# Side-chain replacements in an antibody Fv against a gammaproteobacterial toxin

Target, a toxin from Gammaproteobacteria: MNYRLTAPAKEDLLSIWEYTTDRWNEQQADQYIDTLDTRFVWLTNTSSQWNPRPEIGDGIYTFPEQSHVIVFWELQSDIEILRVLHRRMDLQRHF

Starting Fv, numbered sequentially along VH and VL: VH: QVQLQQPGSELVRPGASVKLSCKASGYNLKNNESHWVKQRPGQGLEWIGNIIPSFGLTNYNEKFKRKATLTVDTSSNTAYMELSSLTSEDSAVYFCTVLPIPYWGQGTSVTVSS VL: DVVMTQTPLSLPVSLGDQASISCRSSQSALNLIGLNWLHWYLQKPGQSPKLLIYKVSNRASGVPDRFSGSGSGTDFTLKISRVEAEDLGVYFCSQKRQGLGTFGGGTKLEIK

Predicted structure:
């Protein structure tokens, strides 16, 4: 099982990197992105820890990572990262 | 100013285990990644895995998944790698490093000898 | 899995020569934010690797301007405009993609 990113998820990640670079520095931004990458890989190996969110949509799962929430589903024996949203966002309004 | 201190060498017998240490200063291992890399004499570099202890994250190269166990003692700011069931194939230099920030320890030379 | 192929495996030079080392990734080297995070290291005998170039083209602190990196996608190049004795050793490219770190096989820069 591998992970894949949707176009919106890639945009979310780039925005996180840019915000973190501007607010702190490039080194911290790189580390935040690498932590998310490592978490995405962890999710592919740890399906027992997925949090089902049927109120957002059938087969939708979430997982918190630092200040963000990873929104994903299983697709063709992989996981697909749909969004990476700040934890204060209303998830239903963004779907 | 980041420093990663590793012991210079370890001599171990086949079938035993060894726990290698990497003490960090100027860098907090609790919330940050640390990585381990193997280099056999005269050969290239192999990535073993990474760990971010505060989030319970470890990730291994499949080749090392049954060989290596990564841990961090956050109170001493020291990363550890335990290698189990040692064979001559495990004789190598083992580096700890901080990726993507490229600080490297000096490496520990492990010799597996009967 | 991603394979990083370096050429040449051995590069004999005279001091003052230009040197060029290639690193090819079997898959696109774009990371999860669409950037190339490919790095270059120099390892001298008995030493740990030292960072030369990070993120394709950025020289690490203290690295002379005779070192330059370029490339995108799958093909990357390290150039040394005028080789000096302190530049001899083994050069490695590296990247980390989808949680897996990989290194090229190395290129030994040595005197003819």
């Amino acid at each position: 099982m591998n992970y894949r990113l949707t176009a919106p998820a890639k945009e979310d990640l780039l925005s996180i990197w840019e915000y973190t670079t501007d607010r702190w520095n490039e080194q911290q931004a790189d580390q935040y992105i690498d932590t998310l990458d490592t978490r995405f890989v962890w999710l592919t190996n740890t399906s027992s820890q997925w949090n089902p969110r049927p109120e957002i949509g059938d087969g939708i799962y979430t997982f918190p990572e630092q200040s963000h929430v990873i929104v994903f589903w299983e697709l063709q024996s992989d996981i697909e990262i749909l969004r990476v949203l700040h934890r204060r966002m209303d998830l239903q309004r963004h779907f | 100013q980041v420093q990663l201190q590793q012991p210079g060498s370890e001599l171990v017998r086949p079938g035993a285990s060894v726990k290698l240490s990497c003490k960090a200063s100027g860098y907090n291992l609790k919330n940050n990644e640390s990585h381990w890399v193997k280099q056999r004499p005269g050969q290239g570099l192999e990535w073993i895995g990474n760990i971010i202890p505060s989030f319970g994250l470890t990730n291994y190269n499949e080749k090392f998944k049954r060989k290596a166990t990564l841990t961090v003692d956050t109170s001493s700011n020291t990363a550890y790698m335990e290698l189990s069931s040692l064979t001559s194939e495990d004789s190598a230099v083992y580096f700890c490093t901080v990726l993507p920030i490229p600080y490297w320890g000096q490496g520990t030379s492990v010799t597996v000898s009967s | 899995d991603v394979v990083m192929t370096q050429t040449p495996l051995s590069l004999p030079v005279s001091l003052g020569d230009q040197a060029s080392i290639s690193c090819r990734s079997s898959q696109s080297a774009l990371n999860l934010i669409g950037l190339n995070w490919l790095h270059w290291y120099l390892q001298k005998p008995g030493q740990s690797p030292k960072l030369l170039i990070y993120k394709v083209s950025n020289r690490a602190s203290g690295v002379p301007d005779r070192f330059s990196g370029s490339g995108s996608g799958t093909d990357f190049t390290l150039k040394i405009s005028r080789v000096e004795a302190e530049d001899l050793g083994v050069y490695f490219c590296s990247q980390k993609r989808q949680g897996l770190g990989t290194f090229g096989g190395g290129t030994k820069l040595e005197i003819k």

All structures and binding changes described here were computed, not measured at the bench.

## VH F55→L

Predicted binding was stronger with VH F55→L. In CDR-H2, leucine kept the backbone hydrogen bond to toxin R39 and the contact with Q66, but no longer reached T35. These contacts did not explain the gain. The variant became the template, the best design so far and the basis for further replacements.

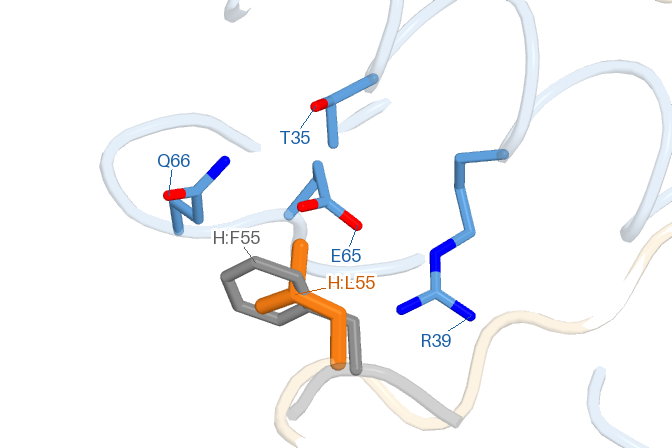
VH F55→L, with the old side chain gray, the new one orange and toxin T35, R39, E65 and Q66 blue. The close-ups each come from a single predicted structure, whose polar contacts are dashed; the text counts only contacts that most of the models share.

## VH P102→E

The VH P102→E variant underperformed the template in silico. Neither residue held a steady toxin contact from this CDR-H3 position. Some contacts formed elsewhere, but hydrogen bonds from VL K96 to toxin T38 and from VL Q98 to the toxin Y3 backbone disappeared. Proline may have helped indirectly by shaping the loop, and it stayed.

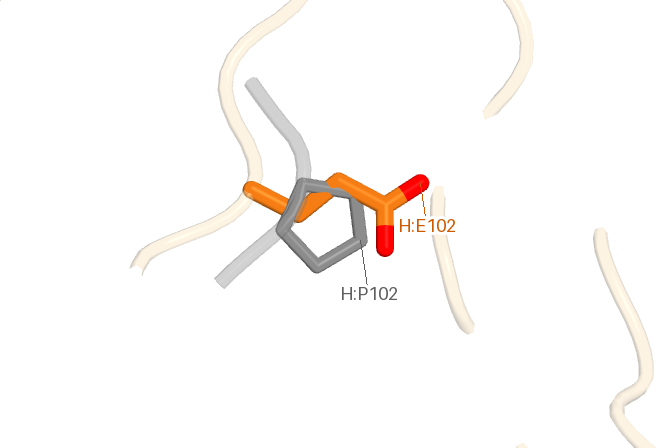
VH P102→E, with the old binder laid onto the new pose and no toxin residue close enough to draw.

## VH E33→Q

VH E33→Q left predicted binding about the same. The CDR-H1 glutamate lay near the like charge of toxin D34, whereas neutral glutamine hydrogen-bonded to D34 and T35. This apparently better chemistry brought no clear benefit, and the template kept E33.

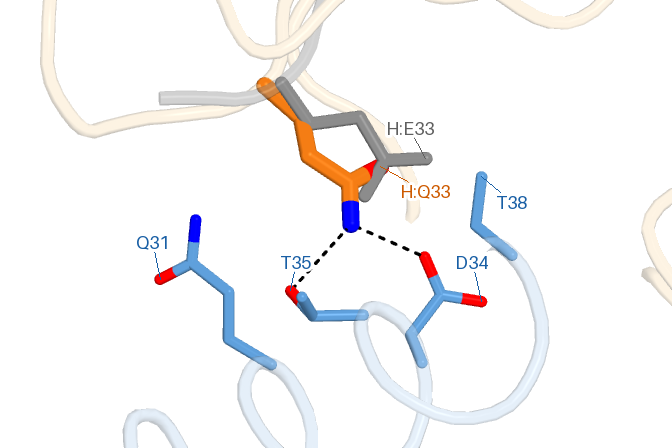
VH E33→Q beside toxin Q31, D34, T35 and T38.

## VL I33→L

The modelled interaction got weaker with VL I33→L. The CDR-L1 isoleucine nestled against a hydrophobic helical patch formed by toxin L13, L14, W17 and I33. Leucine, equal in size but branched differently, lost L14, suggesting that shape mattered here. Isoleucine was retained.

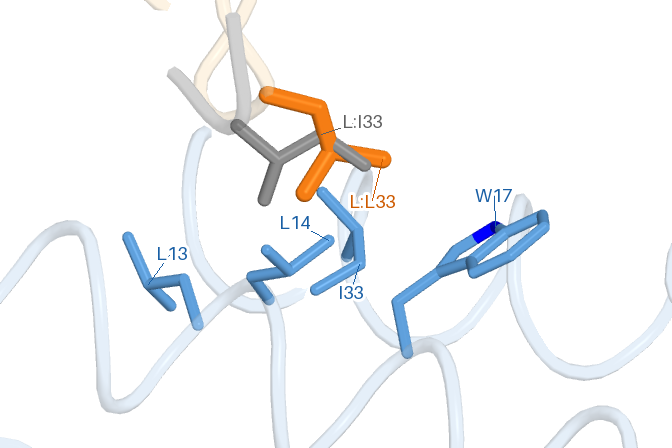
VL I33→L beside toxin L13, L14, W17 and I33.

## VH N50→I

VH N50→I outperformed the template in silico and took its place. Both residues only grazed toxin T38 from CDR-H2. VL K96 gained contact with toxin D34, but it had also done so in the preceding two variants without benefit, so the cause remained unclear.

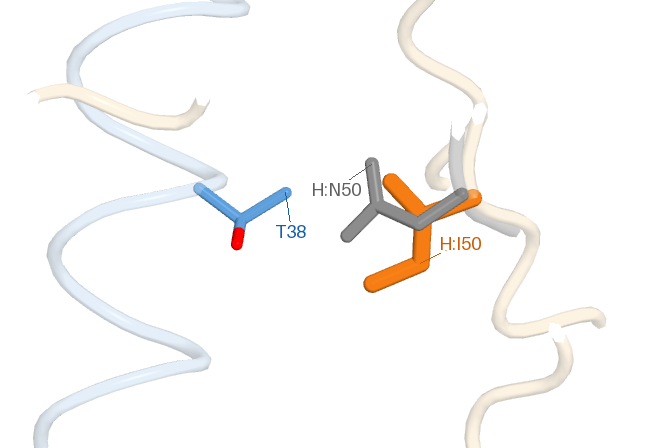
VH N50→I beside toxin T38.

## VL K96→S

VL K96→S was expected to hurt binding. The CDR-L3 lysine lay against toxin D34, formed a salt bridge with it and hydrogen-bonded to T38. Short, uncharged serine scarcely reached D34, and a new backbone hydrogen bond between VL Q98 and toxin D37 apparently could not compensate. Lysine stayed.

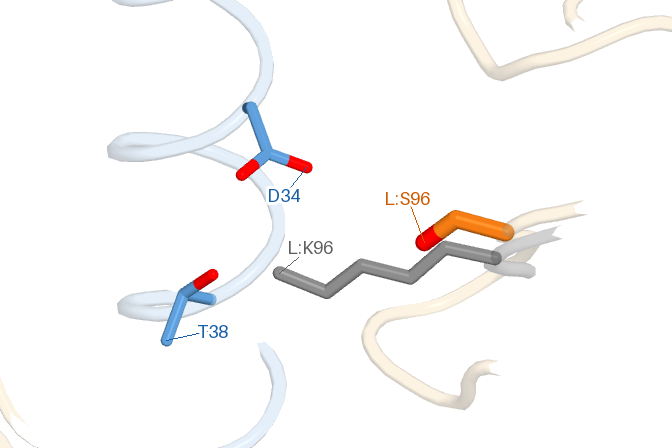
VL K96→S beside toxin D34 and T38.

## VL K96→N

Predicted binding was also weaker with VL K96→N, which was discarded. Asparagine made no lasting toxin contact. Together with the serine result, this suggested that polarity alone was insufficient and that toxin D34 favored a long, positively charged partner.

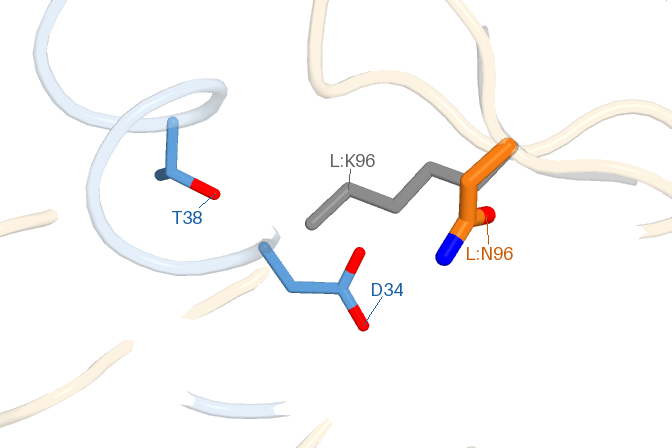
VL K96→N beside toxin D34 and T38.

## VH P100→L

The modelled interaction was essentially unchanged by VH P100→L. Proline had no steady contact from CDR-H3, while leucine rested against toxin Q31 and D34. These polar residues probably offered little reward for a hydrophobic side chain. The template kept proline.

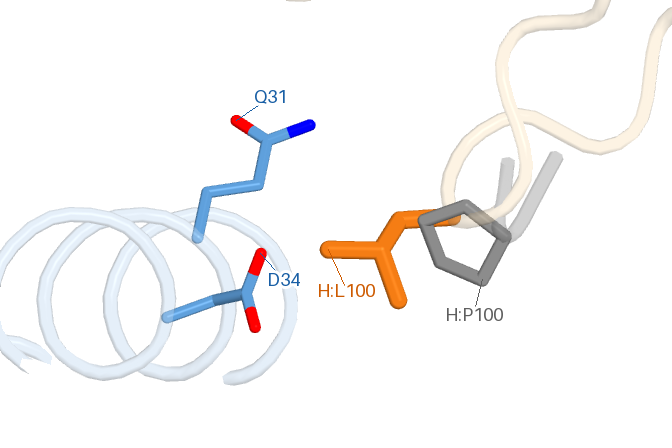
VH P100→L beside toxin Q31 and D34.

## VH N59→Y

VH N59→Y performed on a par with the template in silico and was not adopted. The CDR-H2 asparagine hydrogen-bonded to the toxin T38 backbone and touched T38 and W42. Tyrosine exchanged these for contact with V41, while other VH residues picked up toxin T35 and Q27, and VL L35 lost toxin W17. Gains and losses may have cancelled.

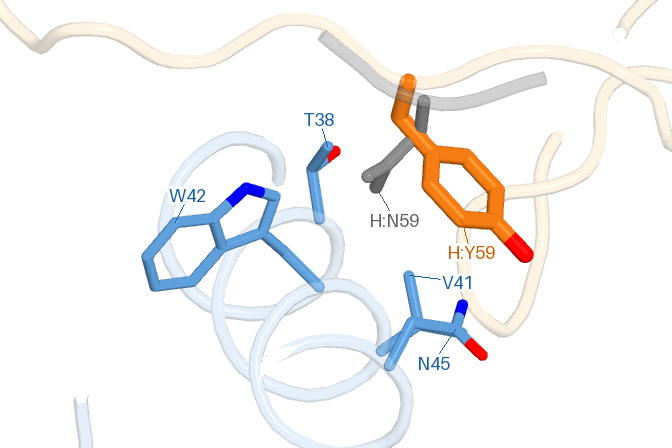
VH N59→Y beside toxin T38, V41, W42 and N45.

## VH I52→P

Predicted binding was far weaker with VH I52→P. Isoleucine had only brushed toxin T35, and proline made no steady contact. Despite some new contacts elsewhere, VH L55 lost toxin Q66, and both VH N59 and VL K96 lost their hydrogen bonds to toxin T38. Proline restricts the backbone and lacks an amide hydrogen, so it plausibly distorted CDR-H2. Isoleucine remained.

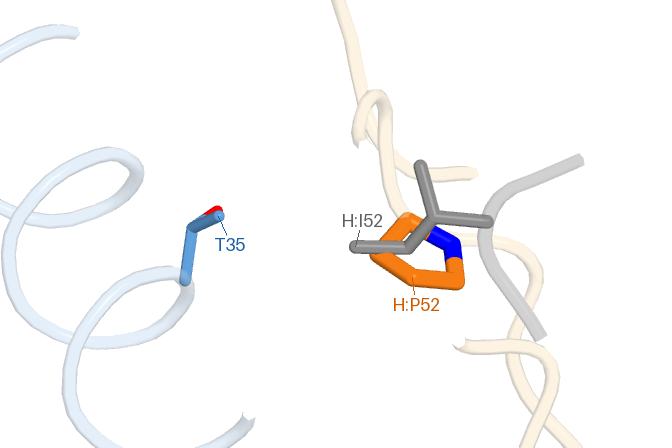
VH I52→P beside toxin T35.

## VH L55→N

VH L55→N was expected neither to help nor to hurt. Asparagine traded leucine's contacts with toxin R39 and Q66 for a hydrogen bond to E65, amid scattered gains and losses elsewhere. The position seemed to accept a polar side chain too, but the template kept leucine.

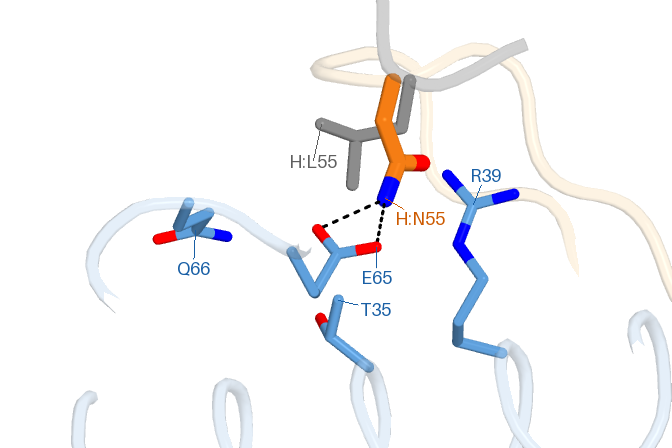
VH L55→N beside toxin T35, R39, E65 and Q66.

## VH N59→W / VL L32→V / VL L35→R / VL K55→Y

The variant combining VH N59→W / VL L32→V / VL L35→R / VL K55→Y underperformed by a wide margin in silico. VH W59 touched toxin V41, W42 and N45 but gave up the hydrogen bond to T38. In CDR-L1, the smaller VL V32 gained toxin L5 while losing I33 and F40.

VL Y55, in CDR-L2, could not maintain lysine's salt bridges to toxin E26 and D30, although VL R35 now paired with both. Framework residue VL W37 also lost toxin D30 and I33. Poorer hydrophobic packing may have contributed, but no single replacement could be blamed, and none was kept.

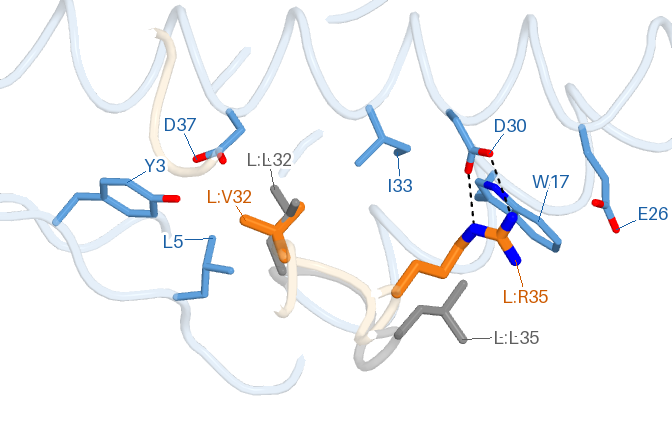
VL L32→V / VL L35→R beside toxin Y3, L5, W17, E26, D30, I33 and D37.

## VH N32→D / VL L32→I / VL L35→Q / VL G99→A

With VH N32→D / VL L32→I / VL L35→Q / VL G99→A, the modelled interaction got stronger, and this variant became the template. VL I32 kept leucine's contacts with toxin L13, I33, D37 and F40 and added the strand residues Y3 and L5. In CDR-L3, VL A99 exchanged glycine's backbone hydrogen bond to toxin D37 for contact with T38 and V41.

VL Q35 still lay against toxin W17, and VH D32, like the asparagine, only skimmed toxin Q31. VL K96 lost its hydrogen bond to toxin T38. Broader nonpolar contact was a plausible source of the gain, though this variant alone could not apportion credit.

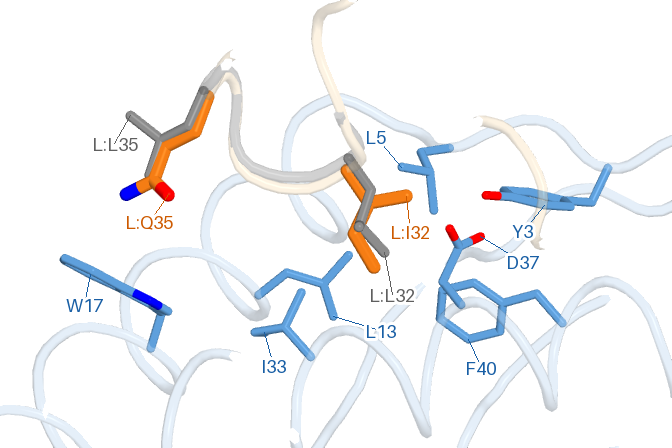
VL L32→I / VL L35→Q beside toxin Y3, L5, L13, W17, I33, D37 and F40.

## VL I32→L

The reversion VL I32→L weakened predicted binding. Leucine gained toxin L36 but lost L5, and VL W37 lost toxin I33. Because only this position changed, the result supported a contribution from isoleucine itself, perhaps through a better fit between the toxin's strand and helices. Isoleucine stayed.

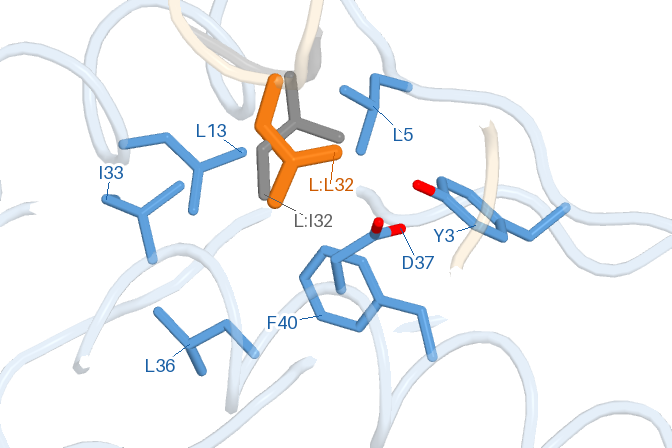
VL I32→L beside toxin Y3, L5, L13, I33, L36, D37 and F40.

## VH L55→Y

Predicted binding held roughly level with VH L55→Y, so leucine was retained. Tyrosine kept the backbone hydrogen bond to toxin R39, touched T35 and Q66, and hydrogen-bonded to Q66, while VH N59 lost toxin W42. Since this ring was tolerated, bulk alone was unlikely to explain phenylalanine's earlier disadvantage.

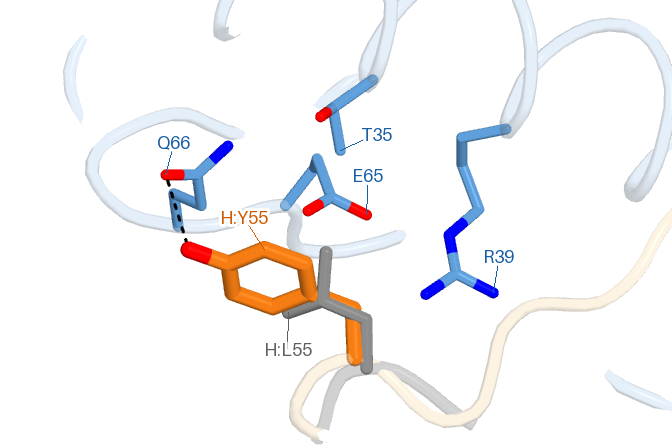
VH L55→Y beside toxin T35, R39, E65 and Q66.

## VL I33→V

VL I33→V was expected to hurt binding greatly and was not kept. Valine preserves isoleucine's branching but is a carbon shorter. Like leucine, it touched toxin L13, W17 and I33 but missed L14. Filling this patch therefore appeared to require both the length and the shape of isoleucine.

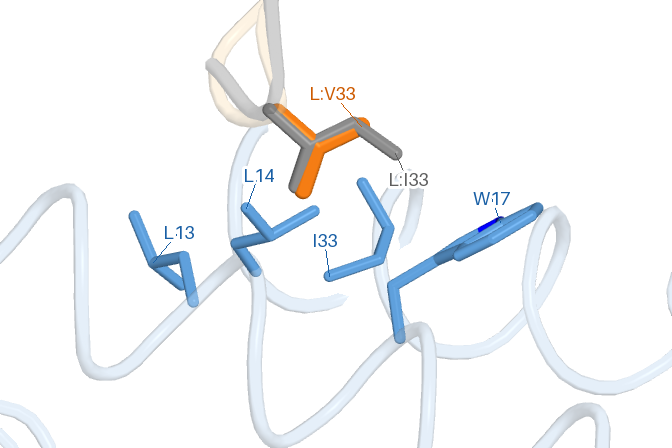
VL I33→V beside toxin L13, L14, W17 and I33.

## VH I50→T / VH L57→Y / VH T58→Q / VL I33→F

Predicted binding was much weaker for VH I50→T / VH L57→Y / VH T58→Q / VL I33→F, and the template stood. The variant could not be placed reliably on the toxin, so its contacts were unknown. In the template, VH I50 touched toxin T38, VH L57 lay across toxin T38, R39 and W42, and VH T58 lightly met toxin W42. VL I33 occupied the hydrophobic patch. The new rings may have crowded their sites, but no replacement was tested alone.

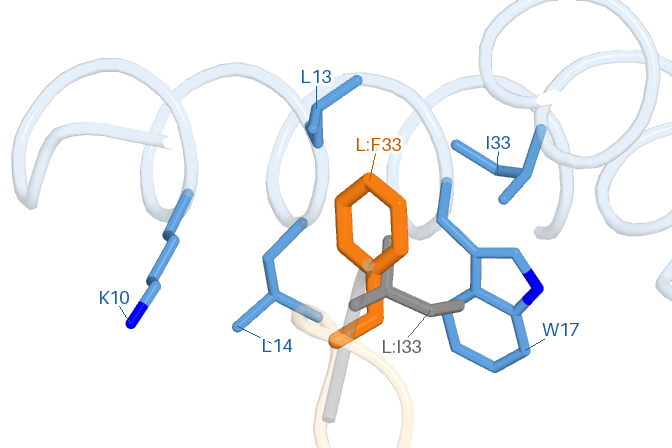
VL I33→F, with the variant laid onto the earlier design's pose, beside toxin K10, L13, L14, W17 and I33.

## The final design and the toxin's preferences

The best design carried VH N32→D / VH N50→I / VH F55→L / VL L32→I / VL L35→Q / VL G99→A. It far outperformed the starting Fv in silico, and its interface was predicted with confidence.

Final Fv: VH: QVQLQQPGSELVRPGASVKLSCKASGYNLKNDESHWVKQRPGQGLEWIGIIIPSLGLTNYNEKFKRKATLTVDTSSNTAYMELSSLTSEDSAVYFCTVLPIPYWGQGTSVTVSS VL: DVVMTQTPLSLPVSLGDQASISCRSSQSALNIIGQNWLHWYLQKPGQSPKLLIYKVSNRASGVPDRFSGSGSGTDFTLKISRVEAEDLGVYFCSQKRQALGTFGGGTKLEIK

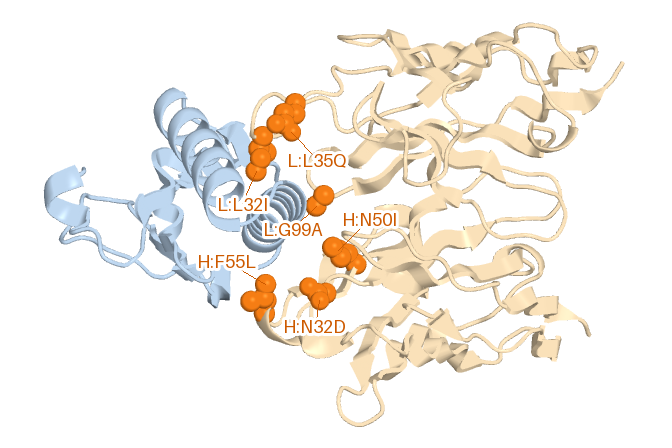
The whole final complex, with the toxin pale blue, the binder pale orange and side chains that differ from the start as orange spheres.

The predictions favored precisely shaped hydrophobic residues in CDR-L1: isoleucine at VL 33 against toxin L13, L14, W17 and I33, and isoleucine at VL 32, spanning toxin Y3 and L5 to F40. They also favored lysine at VL 96 opposite toxin D34, and isoleucine over asparagine at VH 50 beside toxin T38.

Other contacts were retained without being tested singly. VL K55 paired with toxin E26 and D30, VL W37 covered toxin D30 and I33, and VL Q98 held toxin Y3. VH L57 and VL A99 supplied nonpolar contact around toxin T38. VH 55 was more permissive, with leucine, asparagine and tyrosine performing similarly.

The predictions argued against leucine or valine at VL 33, short neutral residues at VL 96, proline at VH 52 and glutamate in place of VH P102. Extra contacts from VH 33 or VH 100 brought no clear advantage. Overall, the models favored close hydrophobic fit, supported by positive charges facing the toxin's acidic helix.